A nanobody against a putative glutaredoxin

A largely helical surface that mixes greasy side chains with charged ones poses a double problem: a binder must shield the first kind from water without leaving the second buried and unpaired. On putative glutaredoxin.1 from Candidatus Dojkabacteria, the site offers phenylalanine, methionine and leucine alongside arginine, lysine and asparagine. All structures and binding effects described here come from computation, not from experiment.

Target sequence: MNVRDDITKITMYSTSWCGDCVRARMFFDRFKIDYIEVDIEEQPDAEMVMRQLSGGRRSVPTIHIEYKDNAPADLLIEPDFNELAKTFLL

Starting nanobody: QVQLQESGGGLVQPGGSLRLSCAASGSSFSSNFYGWYRQDPGKGRELVALIVSAGFESYAGSVKGRFTISRDNAKNTVYLEMSSLKPEDTAVYYCNAITFDRGYGLEDFWGQGTQVTVSS

The predicted pose of the binder on its target:
Amino acid sequence: MNVRDDITKITMYSTSWCGDCVRARMFFDRFKIDYIEVDIEEQPDAEMVMRQLSGGRRSVPTIHIEYKDNAPADLLIEPDFNELAKTFLL
Amino acid sequence: QVQLQESGGGLVQPGGSLRLSCAASGSSFSSNFYGWYRQDPGKGRELVALIVSAGFESYAGSVKGRFTISRDNAKNTVYLEMSSLKPEDTAVYYCNAITFDRGYGLEDFWGQGTQVTVSS
Repeated sequence: MNVRDDITKITMYSTSWCGDCVRARMFFDRFKIDYIEVDIEEQPDAEMVMRQLSGGRRSVPTIHIEYKDNAPADLLIEPDFNELAKTFLL
Repeated sequence: QVQLQESGGGLVQPGGSLRLSCAASGSSFSSNFYGWYRQDPGKGRELVALIVSAGFESYAGSVKGRFTISRDNAKNTVYLEMSSLKPEDTAVYYCNAITFDRGYGLEDFWGQGTQVTVSS
């Protein structure tokens, strides 16, 4: 298994219509990576949380990554397949 | 579409080395991801190594430090350099291409496989 084992939680802030969100979903499915999806149009406070994480950006997808031992979290904004692979695969 | 042809498999002693090659034909060689998978009888295919279009390489823990994936864009060829081979590396090895339609679609293509046997 080439997927990182130090990640404890992946949260993707998304919308149902977003093409870049489809890209991330396809990547996670292809490499069997579990994640939580939060639709920012269904949960009003979710967009605000996303913007706080990203320093004010309202871009989807925004992917928040939490690690073991309270290591600092990472954030991906509209990642392409290369960025996804570099982030999630060992 | 992408067509893949593997070569370089064979019988080798433990501790030995082999170089697998995967000749790719079709468009978009430089933009595709390429991988090597291996398969034991009765099991699913296991990802061994991946090289993405931007050059990042990923390896299964069991082969890290012993195997190296590379690509030659001029020859449209992907390689797997295998060293310090062990009996547990015995498998059929498959070349894989992942293509991207307009930057967000994803489709897999596979070669026919090449047998690697590590035996004393």

Residues are numbered sequentially along each chain, not by an antibody scheme. At the start, the binder's F33 in CDR1 lies against target F81 and N82, while CDR2 covers target F31, N82, A85, K86 and L89. In CDR3, L106 rests on target M26, R30 and F81. Binder Y37 and N96 form hydrogen bonds to target R30, and D108 forms a salt bridge with it. Every change is made in the binder, and each variant is built from and compared with the best design so far.

With F33S, L50F and F100D, predicted binding is greatly reduced. S33 keeps target F81 but loses N82, while F50 reaches F81 as well as F31. D100 gives up F81 for a salt bridge with target R23. The new contacts apparently cannot make up for removing two aromatic rings from around F81.

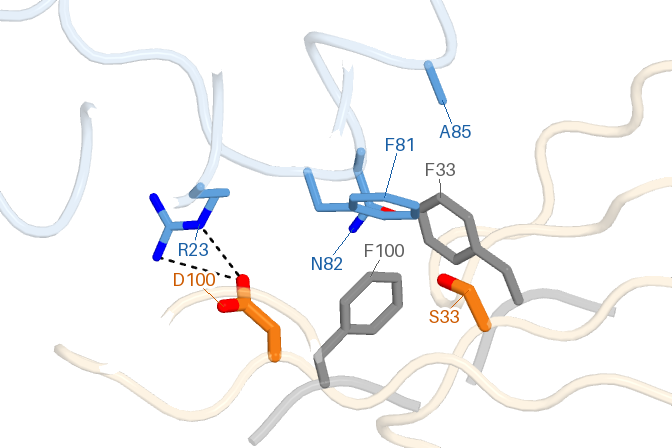
F33S and F100D near target R23, F81 and N82, with old side chains gray, new ones orange and target residues blue. Throughout, dashed lines are the polar contacts of just the one model drawn; the text goes by what most predictions agree on, which may be fewer bonds.

F33L, E57V and L106K together leave predicted binding sharply reduced. No reliable pose emerges, so the new contacts are unknown. Binder E57 only grazes target L90, but lysine at 106 would bring positive charge to a hydrophobic patch beside target R30, a plausible source of trouble.

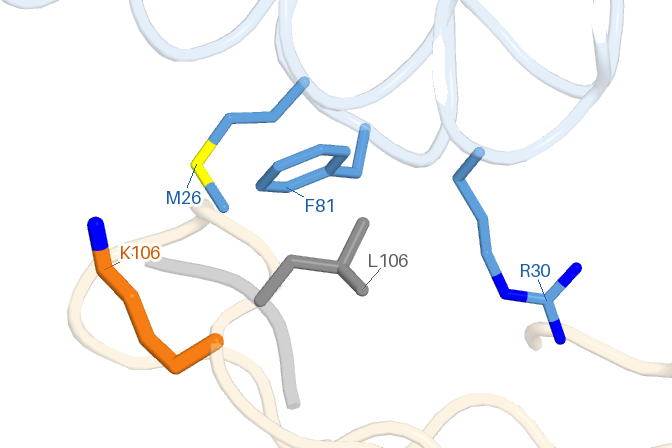
L106K laid onto the earlier design's pose, with target M26, R30 and F81.

The combination Y59I, N96V, I98V and G103L also greatly reduces predicted binding, and the complex cannot be placed with confidence. Valine cannot make the side-chain hydrogen bond from binder N96 to target R30, and leucine may constrain the backbone where G103 bonds to target R23. Binder Y59 and I98 have only marginal contacts to lose.

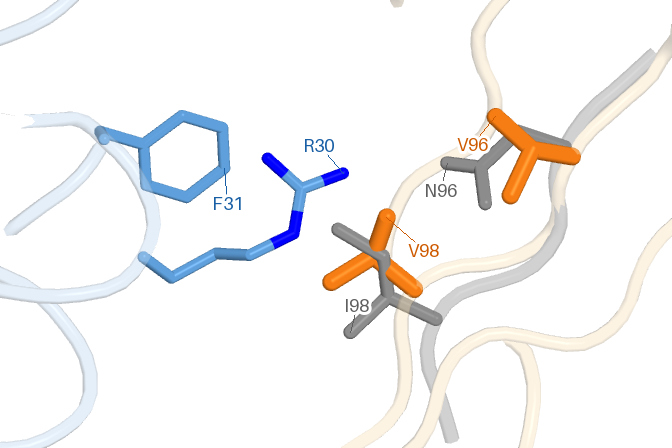
I98V and N96V beside target R30 and F31.

For L106E alone, predicted binding is drastically reduced, again with no dependable pose. Glutamate might seem a natural partner for target R30, but the leucine it replaces also covers M26 and F81. The likely lesson is that this spot needs hydrocarbon, and that a nearby arginine does not repay the cost of burying a charge.

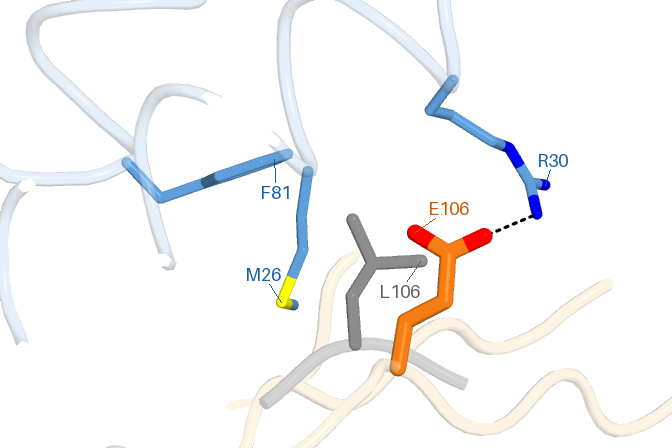
L106E with target M26, R30 and F81.

L50M, S53T, Y59G and I98T bring another large reduction in predicted binding. The changes affect binder L50's contact with target F31, S53's hydrogen bonds to target N82 and two peripheral positions. Without a trustworthy pose, the cause cannot be traced.

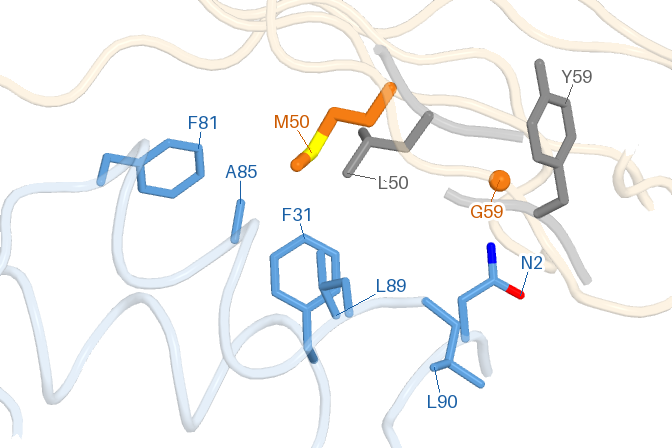
L50M and Y59G near target N2, F31, L89 and L90.

When V52Q, S53G and I98L are combined, predicted binding is heavily reduced and the pose is uncertain. Glycine removes the hydroxyl that binder S53 offers target N82, and glutamine may be too long for the space V52 occupies against that residue. Neither effect is isolated.

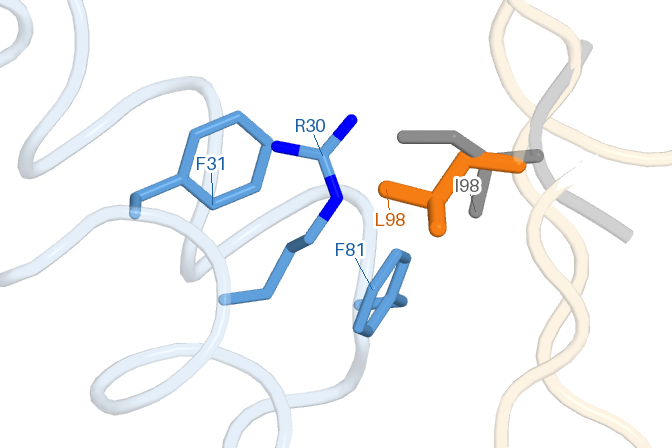
I98L near target R30, F31 and F81.

Under A54S, F56W, N96Q and D108Q, predicted binding is greatly reduced, with no settled pose. Two binder partners of target R30 are altered, and Q108 lacks the charge for a salt bridge. Tryptophan also adds bulk where F56 fits against target A85, K86 and L89.

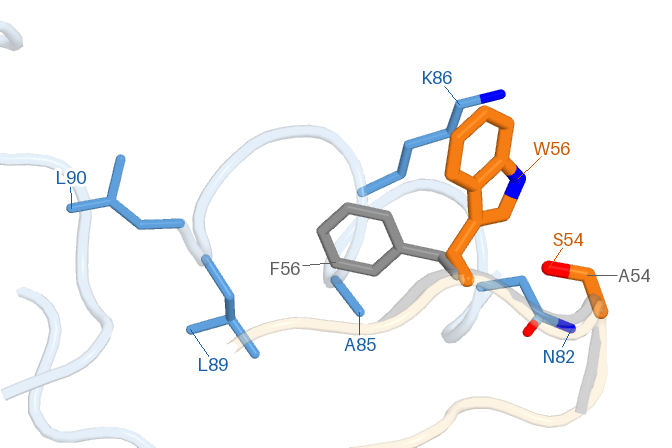
F56W and A54S laid onto the earlier design's pose, with target N82, A85, K86 and L89.

A54E, F56Y, G105P and D108S likewise leave predicted binding far below that of the start, and no convincing complex forms. The binder's salt bridge to target R30 is again ruled out, while proline restricts the backbone next to L106. Either could contribute, as could the two CDR2 changes.

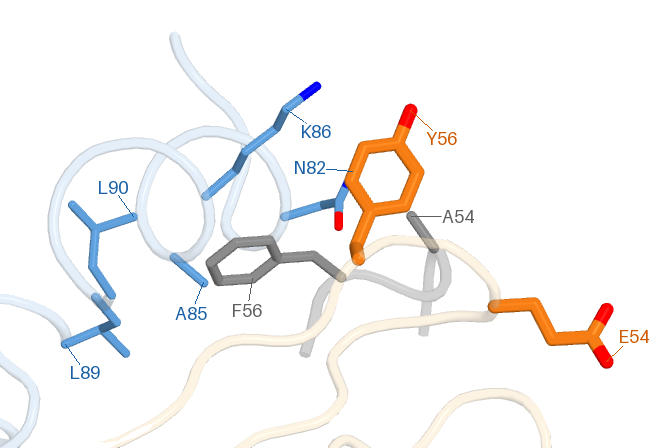
F56Y and A54E near target N82, K86 and L89.

With V52T alone, predicted binding is improved. Threonine keeps valine's branched shape but swaps a methyl for a hydroxyl, turning a simple contact with target N82 into a hydrogen bond. A small polar group probably suits that amide better. This becomes the best design so far.

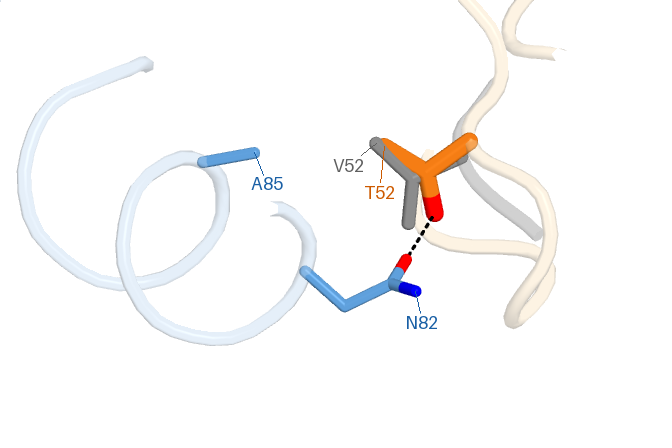
V52T beside target N82 and A85.

Adding A54D, G103D and G105Y improves predicted binding, and all three are carried forward. D54 stays against target N82, losing a backbone hydrogen bond but gaining a salt bridge with K86. D103 restores the backbone bond to target R23, which is not steady in the V52T design. Y105 covers target V22 and M26, where glycine only brushes M26. Each gain is chemically sensible, but the credit cannot be divided.

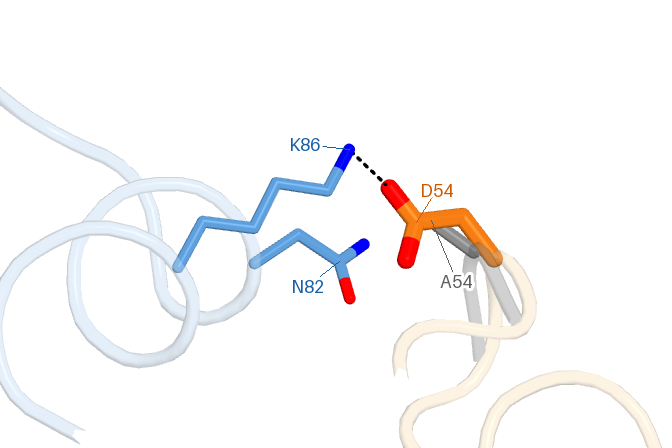
A54D with target N82 and K86.

S53A, D103S and L106V reduce predicted binding steeply. A53 can bond to target N82 only through its backbone, S103 loses target R23, and the shorter V106 keeps M26 and F81 but no longer reaches R30. Binder Y105 also slips off target V22, suggesting a general loosening.

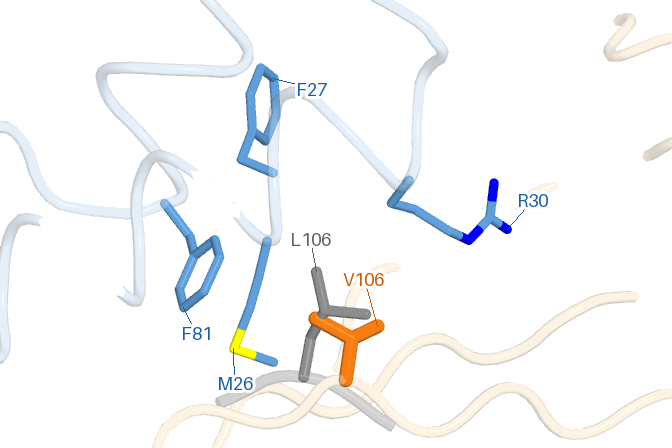
L106V with target M26, F27, R30 and F81.

F33I on its own reduces predicted binding. Isoleucine still meets target F81 but loses N82, and new contacts from binder I98 to F81 and F100 to R23 do not compensate. Hydrophobicity alone seems insufficient here; the breadth of a ring appears to matter.

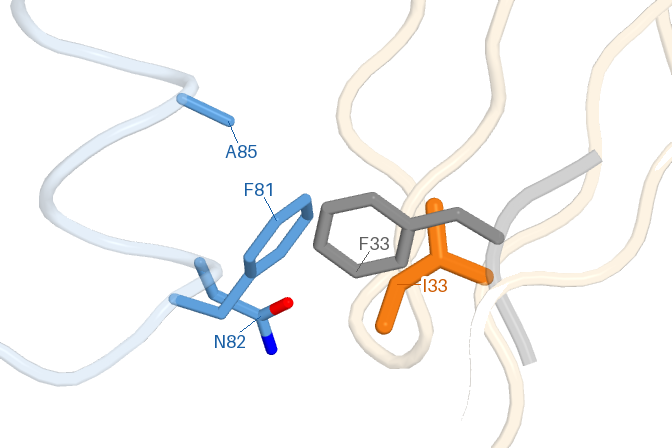
F33I near target F81, N82 and A85.

With F33W, Y105G and L106I, predicted binding is reduced. W33 extends to target F27, F31 and A85, keeps F81 and forms a hydrogen bond to N82, while I106 retains leucine's partners. However, G105 gives up target V22 and most contact with M26. The binder also loses the bonds from N96 to R30 and D103 to R23, and Y104's contact with G19. These CDR3 losses may outweigh the larger ring.

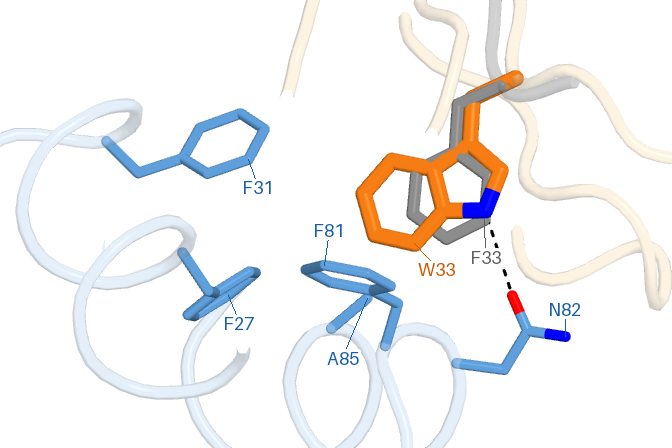
F33W with target F27, F31, F81, N82 and A85.

F33W, this time with E57I, D101S and R102D, improves predicted binding, and all four changes are kept. The indole again spans target F27, F31, F81 and A85 and bonds to N82, now with binder Y105 and L106 intact. Position 57 skims target L90 before and after, and positions 101 and 102 have no lasting contact. Tryptophan is the likeliest contributor, though the others could act through charge or loop shape.

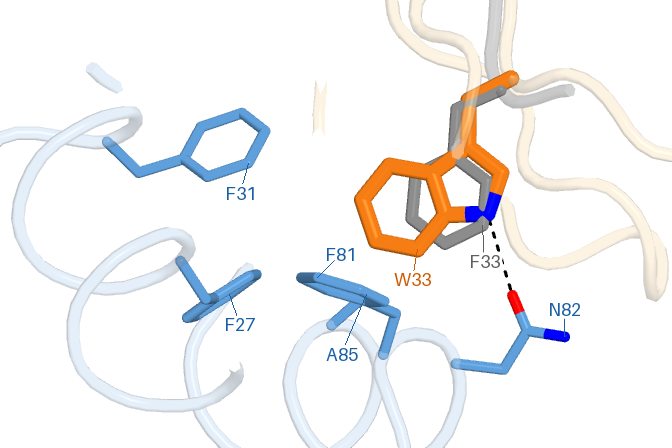
F33W among target F27, F31, F81, N82 and A85.

T52S, F56Q, F100S and Y105R greatly reduce predicted binding. Q56 leaves target A85, K86 and L89 for L90, R105 loses V22, and S100 offers F81 a much smaller surface. Binder T52, by now only lightly touching the target, becomes a serine with no steady contact. W33 shifts from target F27 and F31 toward K86 and L90, suggesting that the replaced rings help keep the binder seated.

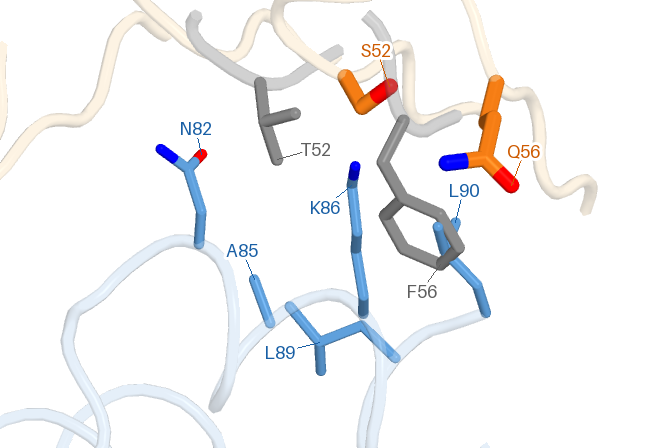
F56Q and T52S near target N82, A85, K86, L89 and L90.

After D103E, predicted binding is essentially unchanged, and aspartate stays. Both residues bond to target R23 through the backbone, which probably explains why a longer side chain matters little.

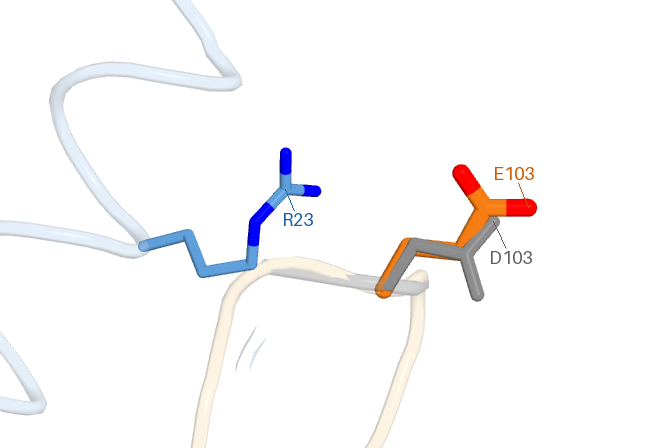
D103E beside target R23.

Predicted binding is reduced by F56Y, I57V, F100H and Y104H. Y56 trades packing against target L89 for a hydrogen bond to its backbone, and H104 makes a similar trade at target D20. H100 keeps F81, V57 loses a faint contact with L90, and binder W33 lies less closely against N82. Even with a new salt bridge from binder D103 to target R23, polar gains seem not to repay lost packing.

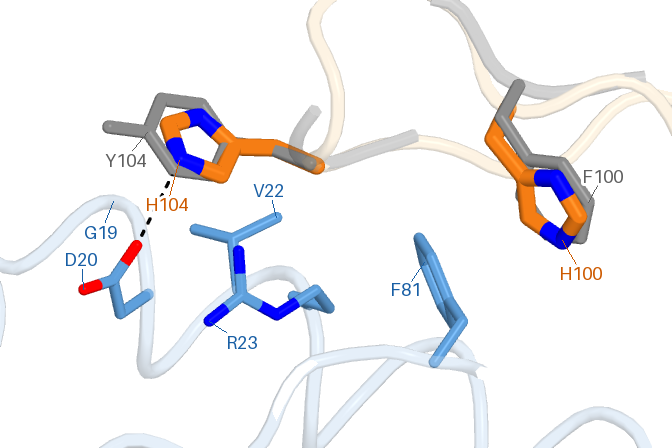
Y104H and F100H near target G19, D20, R23 and F81.

With D103E, Y104S and Y105M, predicted binding is again reduced. E103 adds a salt bridge to target R23, but S104 replaces a ring lying across G19 and D20 with a hydrogen bond to the G19 backbone, and M105 keeps M26 without V22. Since D103E alone is neutral, the loss probably comes from replacing one or both tyrosines.

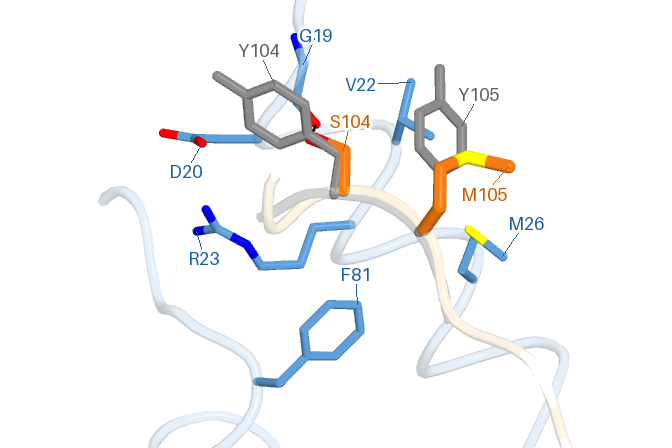
Y104S and Y105M near target G19, D20, V22 and M26.

The best design overall carries F33W, V52T, A54D, E57I, D101S, R102D, G103D and G105Y. Its predicted binding is greatly improved over the start, and its interface is modelled with confidence.

Final sequence: QVQLQESGGGLVQPGGSLRLSCAASGSSFSSNWYGWYRQDPGKGRELVALITSDGFISYAGSVKGRFTISRDNAKNTVYLEMSSLKPEDTAVYYCNAITFSDDYYLEDFWGQGTQVTVSS

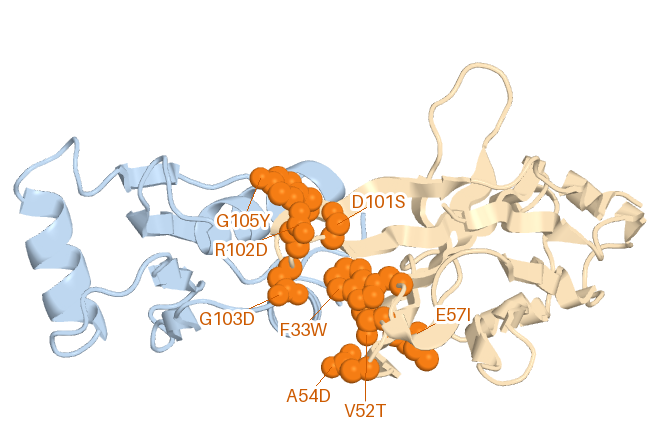
The whole final complex, with the target pale blue, the binder pale orange and side chains that differ from the start as orange spheres.

For this target, the predictions favor broad hydrophobic coverage supported by well-placed polar groups. Binder position 33 suits a large aromatic over target F27, F31 and F81, and position 106 suits leucine against M26, R30 and F81. Phenylalanines at 56 and 100 and tyrosines at 104 and 105 extend that cover, although the evidence for them comes from combined changes. Target N82 favors small hydroxyl-bearing neighbors at binder 52 and 53, K86 pairs with aspartate at 54, and R30 is held by binder Y37, N96 and D108. Either acid serves at 103. The predictions argue against charge at 106, smaller side chains at 33, removing the partners of R30, and giving up aromatic packing for an extra hydrogen bond or salt bridge.